Client: What is the target, and where does the binder sit?

Consultant: It is the co-chaperonin GroES, from the Terrabacteria group. The site combines strands and loops, with exposed lysines beside small hydrophobic patches. All structures and outcomes here are model predictions, and none comes from an experiment.

Client: The target sequence is: MIRPLEDYVVLSVKKEEKTTVSGIILATEDKDKPAMGKVISIGPKVENIKVNDEVIYQSYAGTKVKLDEVEYLLVQSKNILAIVEK

The starting nanobody is: QVQLQESGGGLVQAGGSLRLSCAASGGTYPIYVMGWFRQAPGKEREFVAASDWSRGSTYYADSVRGRFTISRDNAKNTVYLEMNSLKPEDTAVYYCAAVDVPIPDPSSEEFYDFWGQGTQVTVSS

Co-folded model of the target and the binder:
């Protein structure tokens, strides 16, 4: 598990796979993918955001980190724009 | 959005076997993590097993390791729990749980967003 410092938040985002007509799986760059993620962990200075919140974050913000074959996004809380309410 | 439908619960004698199924529908596929939790009367809900497609790994609680086997059909977004050598202490309501993003700890119920209604498993002595 990644433990973020300061006001950083760790997000998990969905990764989409597509197959071609021939059955070959292609990794896609989904440029139209919404800038939404699930909060996995929060830093000690993070306010008003909690683990498991679904959030909208500033497009192209943050740093991608791969751990245990899984890609997470490490983003400052100031770049989280909204929490998706149920 | 994601709906979970459990099946396969029932009454079985100690030493017997049972197979639970949980099918996910709705939502965006694939469902990255699917797992089973159980709650016995008067006890807190506890982790049983999980299939983490994002890591290609399976996880088991120590109390069921070697007796239970989780397997998954990604084409159907369905998870199965083969329960063998059942004991009376396995008696519980078994809940299917799922989440559609990778999570750091598949054994932690806090990360699962979608839950089934539960299916009763009763093991008689």
């Amino acid at each position: 598990m990644i433990r973020p410092l300061e006001d950083y938040v760790v997000l998990s985002v969905k990764k989409e796979e597509k197959t071609t007509v021939s059955g070959i799986i292609l990794a896609t760059e989904d440029k139209d993918k919404p800038a939404m993620g699930k909060v996995i962990s929060i830093g000690p200075k993070v306010e008003n955001i909690k683990v498991n919140d679904e959030v909208i974050y500033q497009s192209y913000a943050g740093t991608k980190v791969k751990l245990d074959e899984v890609e997470y996004l490490l983003v400052q809380s100031k770049n989280i724009l909204a929490i998706v309410e149920k | 959005q994601v709906q979970l439908q459990e099946s396969g619960g029932g009454l079985v004698q100690a030493g017997g076997s049972l197979r639970l199924s949980c099918a996910a529908s709705g939502g965006t596929y694939p469902i990255y993590v699917m797992g089973w939790f159980r709650q016995a009367p008067g006890k807190e809900r506890e982790f049983v097993a999980a299939s983490d497609w994002s890591r290609g790994s399976t996880y088991y609680a120590d109390s069921v390791r070697g007796r239970f086997t989780i397997s998954r059909d990604n084409a159907k977004n369905t998870v199965y729990l083969e329960m063998n050598s059942l004991k009376p202490e396995d008696t519980a309501v078994y809940y299917c749980a799922a989440v559609d993003v990778p999570i750091p700890d598949p054994s932690s119920e806090e990360f699962y967003d979608f839950w089934g209604q539960g299916t009763q498993v009763t093991v008689s002595s």

Numbering is sequential along each chain, with no antibody scheme. How do they meet?

Consultant: Mostly through the binder's CDR3, which spans target Met1, Ser12, Lys14, Lys38, Ile40, Asn52 and Val70. CDR1 lies by target Lys14 and Lys15, and CDR2 by Val70 and Tyr72. Mutations always refer to the binder, and each candidate is compared with the current lead, initially the starting nanobody.

Client: In CDR3, Phe111 rests on target Ile40, and Asp113 forms a salt bridge with target Lys38. Are F111Y and D113P likely to reinforce the interaction?

Consultant: No, they likely undermine it severely, and no reliable pose emerges. Proline removes the charge pairing and constrains the backbone, while tyrosine brings a hydroxyl to a hydrophobic contact. Either could be responsible.

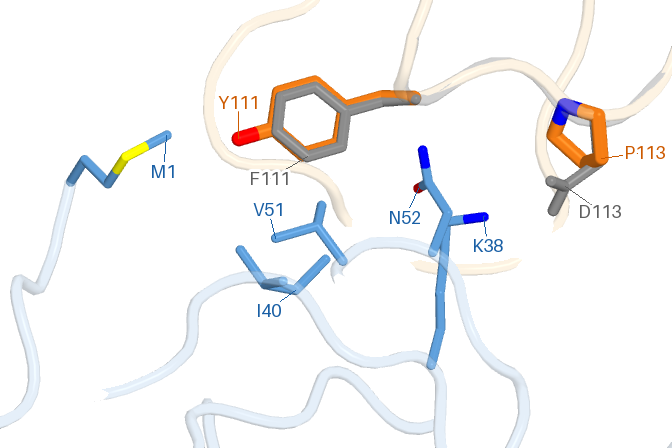
F111Y and D113P overlaid on the earlier pose near target Lys38 and Ile40, with old side chains gray, new ones orange and target residues blue. Dashes in these pictures mark polar contacts in a single prediction; the text counts only contacts that most of the models share.

Client: Tyr32 in CDR1 touches target Lys14 and hydrogen-bonds to the Lys15 backbone. How is binding affected by Y32E with F111W, again at the Ile40 contact?

Consultant: Very positively, the model predicts, and this becomes the current lead. Glu32 only grazes target Lys15, but Trp111 covers target Lys38, Ile40, Val51 and Asn52. The broader ring plausibly drives the gain, though the mutations aren't tested separately.

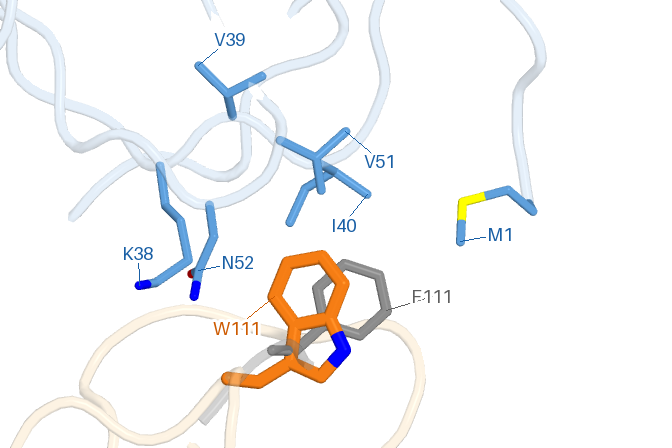
F111W among target Lys38, Ile40, Val51 and Asn52.

Client: Tyr29 lies against target Glu17, and Glu32 has that faint Lys15 contact. Tighter or looser after Y29F and E32W?

Consultant: Tighter, by prediction, so both carry forward. Phe29 meets target Lys14, Trp32 has no lasting partner, and binder Val101 loses target Val13. A ring without a hydroxyl may suit the lysine's hydrocarbon stem, but the contacts don't fully explain the gain.

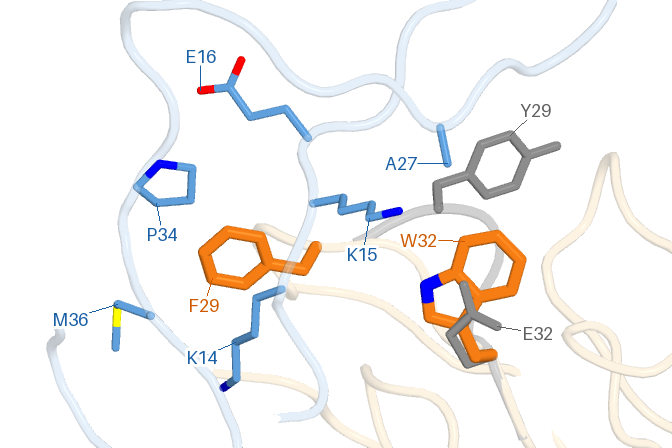
Y29F and E32W near target Lys14, Lys15 and Met36, with the old binder overlaid on the new pose.

Client: In CDR2, Ser54 brushes target Glu69 and Val70, while Arg55 leans on Val70 and hydrogen-bonds to target Tyr72. In the model, do S54A and R55S tighten or loosen the complex?

Consultant: They loosen the modelled complex greatly. Neither new residue keeps hold of the target, and serine probably lacks arginine's reach.

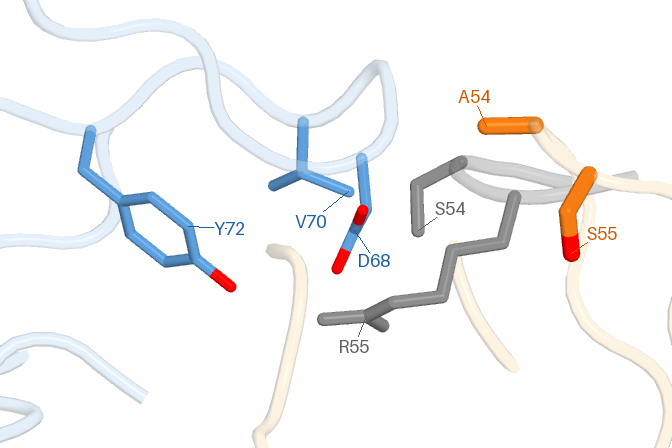
S54A and R55S near target Val70 and Tyr72.

Client: Phe29 contacts target Lys14. Pro102 in CDR3 touches target Val70, and its backbone hydrogen-bonds to target Ser12. Would F29Y and P102V hurt how the binder sticks?

Consultant: Yes, they're predicted to hurt badly, leaving its placement uncertain. Earlier designs dock with Tyr29, so suspicion falls on losing the proline, which may hold the backbone in shape for Ser12.

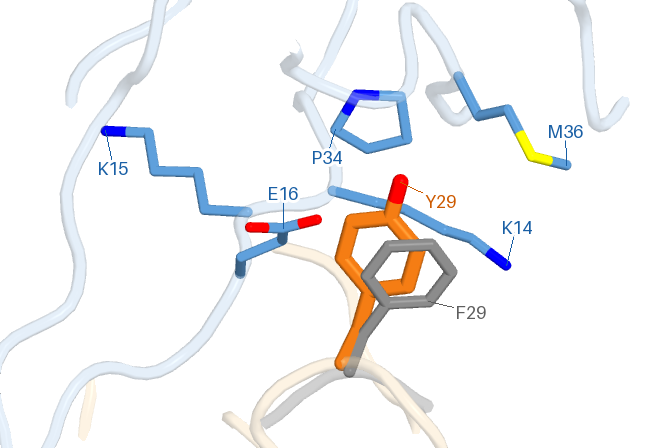
F29Y overlaid on the earlier pose near target Lys14 and Met36.

Client: Pro30 skims target Lys15, and Asp100 lies along target Lys14, forming a salt bridge. Are P30W and D100E likely to reinforce the interaction?

Consultant: No, it's likely left about as is, and the current lead stays. Glu100 keeps the bridge. Trp30 meets target Lys15 and Glu17 and pairs backbones with Lys15, which proline, lacking an amide hydrogen, is ill equipped to do. Binder Thr28 and Asn77 gain hydrogen bonds to Glu17, and Trp32 reaches Lys15, but Arg55 loses its Tyr72 bond. The changes may cancel.

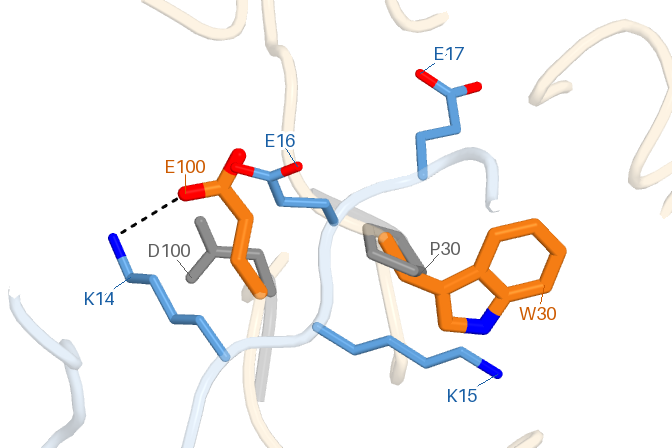
P30W and D100E beside target Lys14, Lys15 and Glu17.

Client: With Phe29 on target Lys14 and Pro30 just reaching Lys15, how is binding affected by F29K and P30F?

Consultant: It isn't, really, according to the prediction, so neither is kept. Lys29 retains Lys14 and forms a salt bridge with target Glu16. Phe30 pairs backbones with Lys15 and reaches target Ile25, Leu26 and Ala27, while binder Thr28 and Asn77 bond to target Glu17. The extra contacts don't explain the flat result.

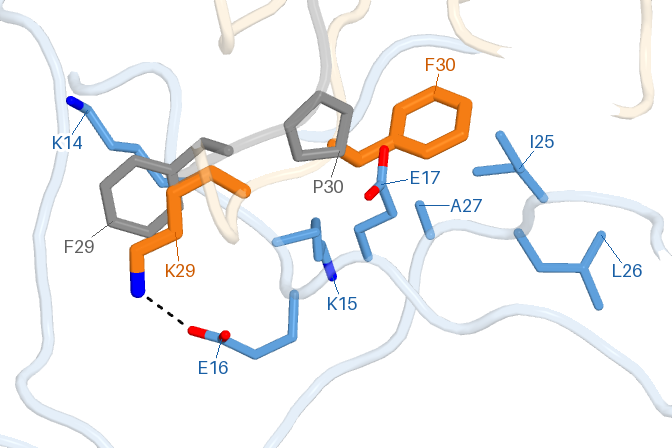
F29K and P30F near target Glu16, Ile25, Leu26 and Ala27.

Client: Arg55 holds target Val70 and Tyr72, and Val99 grazes target Lys38. Tighter or looser after R55N and V99Y?

Consultant: Much looser in the prediction, with no dependable docking. Asparagine may be too short for the arginine's contacts, and tyrosine may crowd CDR3.

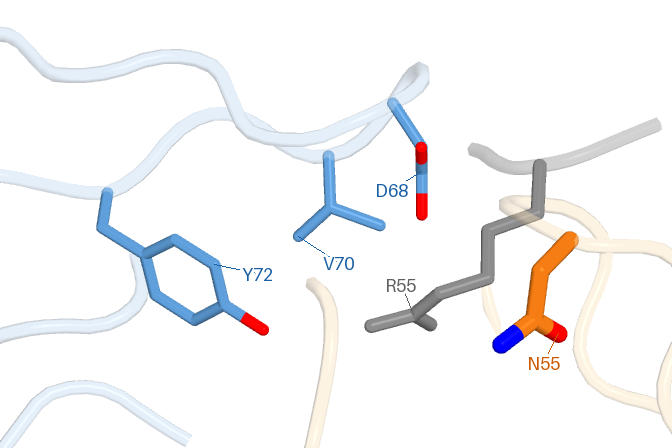
R55N near target Val70 and Tyr72.

Client: Ser54 skirts target Glu69 and Val70, and Val101 nestles among target Ser12, Lys14 and Lys38. Do S54W and V101L tighten or loosen the modelled complex?

Consultant: They loosen it sharply, and the model cannot settle on a pose. Both add bulk, perhaps more than these positions can hold.

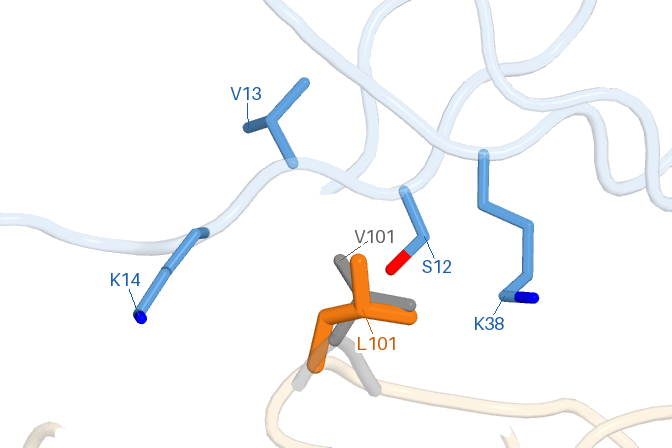
V101L among target Ser12, Val13, Lys14 and Lys38.

Client: Would F29L and R55Y hurt, replacing the ring on target Lys14 and the arginine on target Val70 and Tyr72?

Consultant: Yes, they're predicted to hurt a lot. Leu29 touches target Lys14 and Glu16. Tyr55 touches target Glu69 and Val70 and bonds to the Glu69 backbone, but misses Tyr72. Arginine's flexibility and charge may suit this acidic edge better, though Leu29 could share the blame.

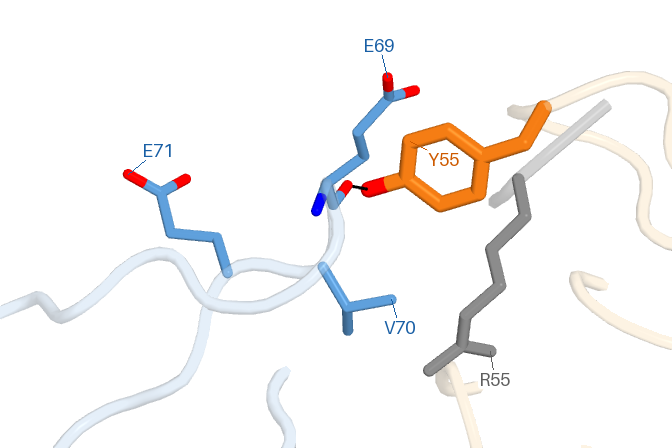
R55Y near target Glu69 and Val70, with the old binder overlaid on the new pose.

Client: Ser54 lightly touches target Glu69 and Val70, and the backbone of Glu110 bonds to target Asn52. Are S54G and E110I likely to reinforce the interaction?

Consultant: No, it's likely undermined substantially. Ile110 keeps the backbone bond and binder Asp113 gains a salt bridge with target Lys86, but Gly54 has no stable contact and binder Phe29 loses Lys14. Glycine may slacken CDR2, or isoleucine may suit its surroundings poorly.

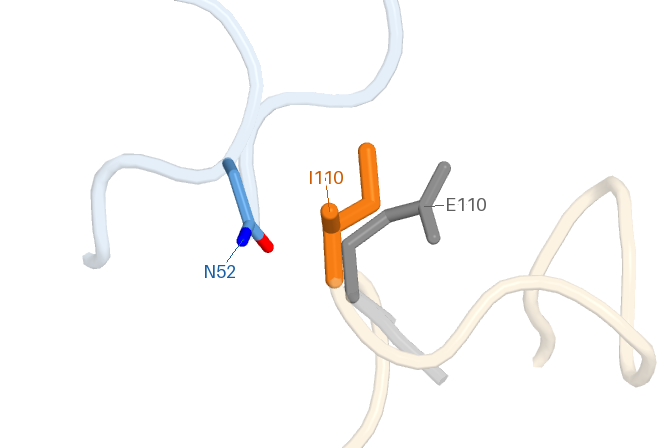
E110I beside target Asn52.

Client: Pro102 engages target Ser12 and Val70, and Trp111 covers the patch around target Ile40. How is binding affected by P102S and W111L?

Consultant: Very negatively, the model predicts, and the pose is unreliable. Serine presumably gives up loop rigidity, and leucine offers less surface than tryptophan.

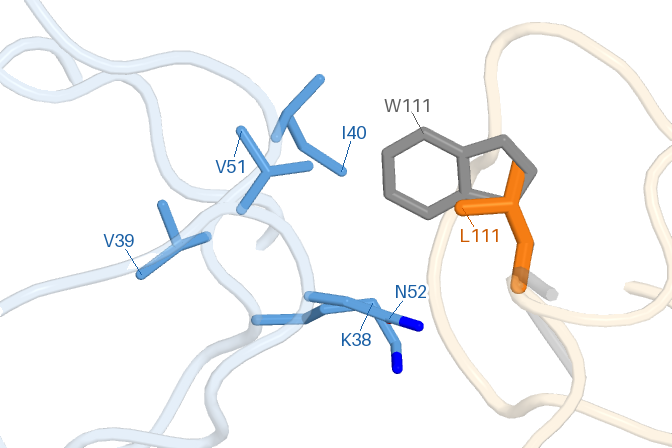
W111L overlaid on the earlier pose near target Lys38, Ile40 and Val51.

Client: Tighter or looser after F29L and P102L, which replace Phe29 on target Lys14 and Pro102 by target Ser12 and Val70?

Consultant: Far looser, as modelled, with no convincing complex. Leu29 still docks in another candidate, suggesting that hydrophobicity alone cannot replace proline's shape.

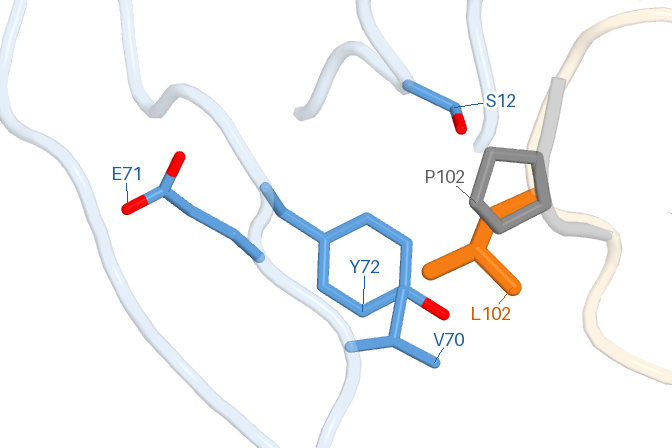
P102L overlaid on the earlier pose near target Ser12 and Val70.

Client: Pro30 makes its light contact with target Lys15, and Glu110 its backbone bond to target Asn52. In the model, do P30Y and E110K tighten or loosen the complex?

Consultant: They tighten the modelled complex, making this the current lead. Tyr30 pairs backbones with Lys15 and lies on target Ile25, Leu26 and Ala27. Binder Thr28 pairs backbones with target Glu17, Val101 regains target Val13, and Lys110 keeps the Asn52 bond. The ring plausibly suits that hydrophobic strand, but Phe30 reaches it without a net gain, so the credit belongs to the pair.

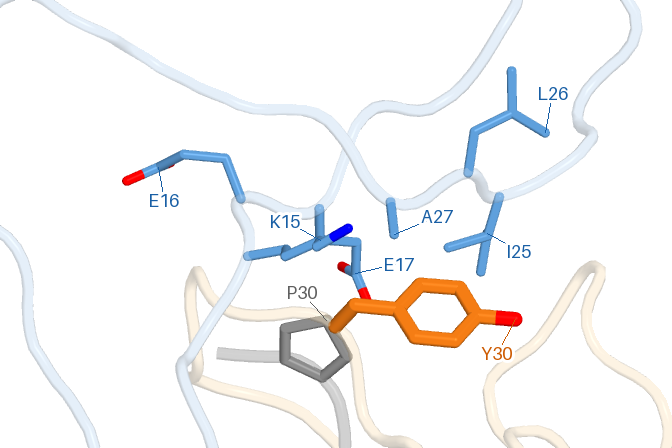
P30Y near target Lys15, Ile25, Leu26 and Ala27.

Client: Phe29 now touches target Lys14 and Met36, and Trp111 still spans target Lys38, Ile40, Val51 and Asn52. Would F29Y and W111Y hurt?

Consultant: Yes, they're predicted to hurt severely, and the binder finds no clear seat. Each puts a hydroxyl near largely nonpolar contacts, which may be costly to bury.

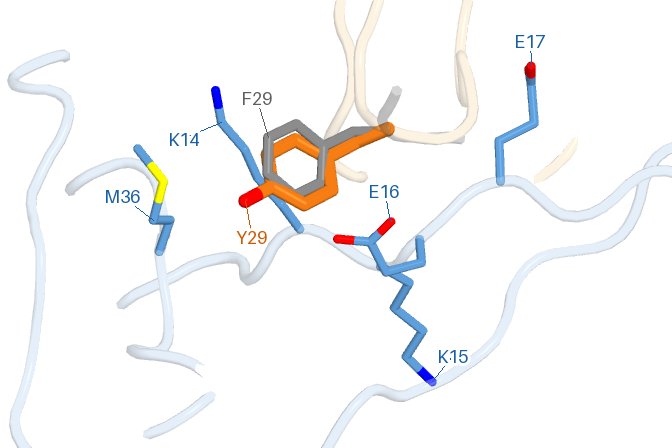
F29Y overlaid on the earlier pose near target Lys14 and Met36.

Client: Val99 brushes target Lys38, and Asp113 pairs with its charge. Are V99T and D113L likely to reinforce the interaction?

Consultant: No, they likely undermine it heavily, leaving no trustworthy pose. Threonine is close to valine in size, so the lost salt bridge is the likelier cause.

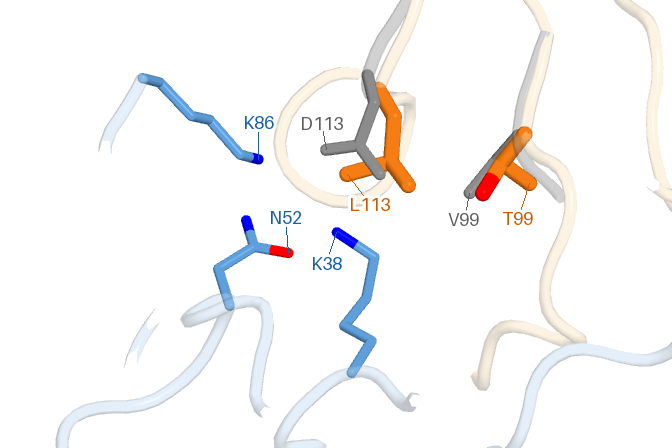
V99T and D113L overlaid on the earlier pose near target Lys38.

Client: Tyr30 holds target Lys15 and the Ile25 to Ala27 stretch, while Pro102 meets target Ser12 and Val70. How is binding affected by Y30G and P102F?

Consultant: Very negatively in the prediction, with the docking unresolved. Glycine removes the ring's packing, and phenylalanine may both crowd and reshape CDR3.

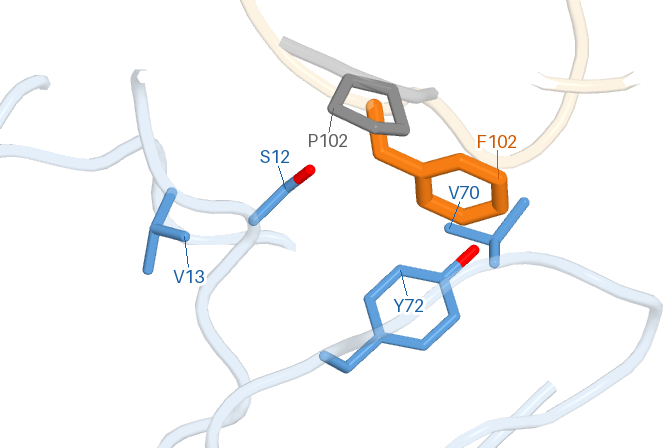
P102F overlaid on the earlier pose near target Ser12, Val70 and Tyr72.

Client: Phe29 sits on target Lys14 and Met36, and Trp111 on the Ile40 patch. Tighter or looser after F29W and W111Y?

Consultant: Much looser, the model expects, and it gives no credible pose. Trp29 may be too large, but every candidate with Tyr111 fares poorly, so that mutation may suffice.

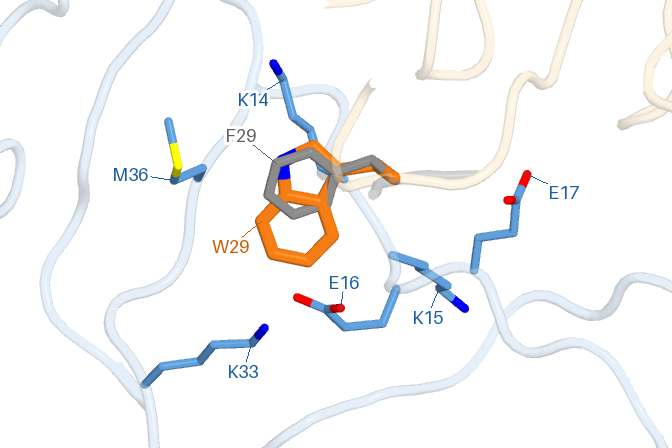
F29W overlaid on the earlier pose near target Lys14 and Met36.

Client: Tyr30 lies along target Ile25 to Ala27, and Pro104 rests on target Met1 and Ile40. Do Y30F and P104L tighten or loosen the modelled complex?

Consultant: They loosen it greatly, and the placement becomes doubtful. Phe30 is accommodated in an earlier candidate, which points toward losing Pro104's compact, rigid ring.

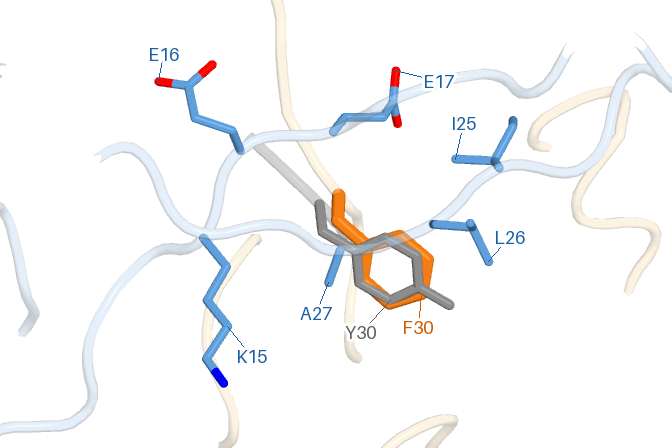
Y30F overlaid on the earlier pose near target Ile25, Leu26 and Ala27.

Client: Which design comes out best?

Consultant: The one carrying Y29F, P30Y, Y32W, E110K and F111W. It is predicted to bind far better than the start, with a confidently modelled interface.

Its sequence is: QVQLQESGGGLVQAGGSLRLSCAASGGTFYIWVMGWFRQAPGKEREFVAASDWSRGSTYYADSVRGRFTISRDNAKNTVYLEMNSLKPEDTAVYYCAAVDVPIPDPSSEKWYDFWGQGTQVTVSS

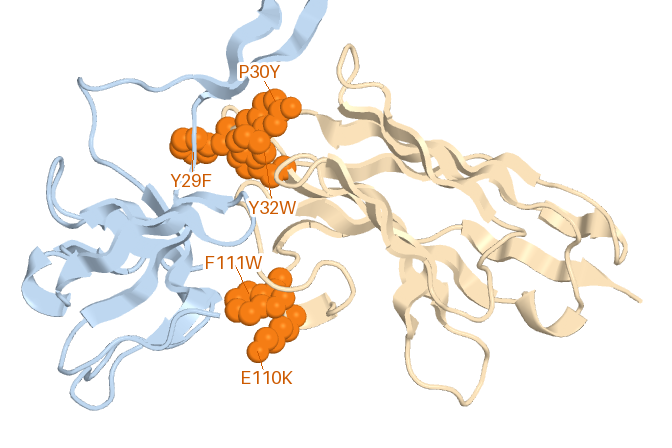
The whole final complex, with the target pale blue, the binder pale orange and side chains that differ from the start as orange spheres.

Client: So what does this target want from a binder?

Consultant: The predictions favor a firmly shaped CDR3: proline at 102 by target Ser12 and Val70, proline at 104 on Met1 and Ile40, compact valine at 101, and tryptophan at 111 across the Ile40 patch. Acids at binder 100 and 113 pair with target Lys14 and Lys38. Binder 110 bonds through its backbone, and lysine is compatible there.

In CDR1 they favor phenylalanine at 29 against target Lys14 and Met36, and tyrosine at 30, pairing backbones with Lys15 and covering Ile25 to Ala27. Binder Trp32 adds a contact with target Ala27, and binder Thr28 and framework Asn77 bond to target Glu17. In CDR2 they favor keeping Ser54, with Arg55 on target Val70.

They argue against replacing those CDR3 prolines, shrinking Trp111, or giving up Asp113 or Arg55. Since mutations come in pairs, each single-position preference is an inference, and extra contacts alone do not ensure better predicted binding.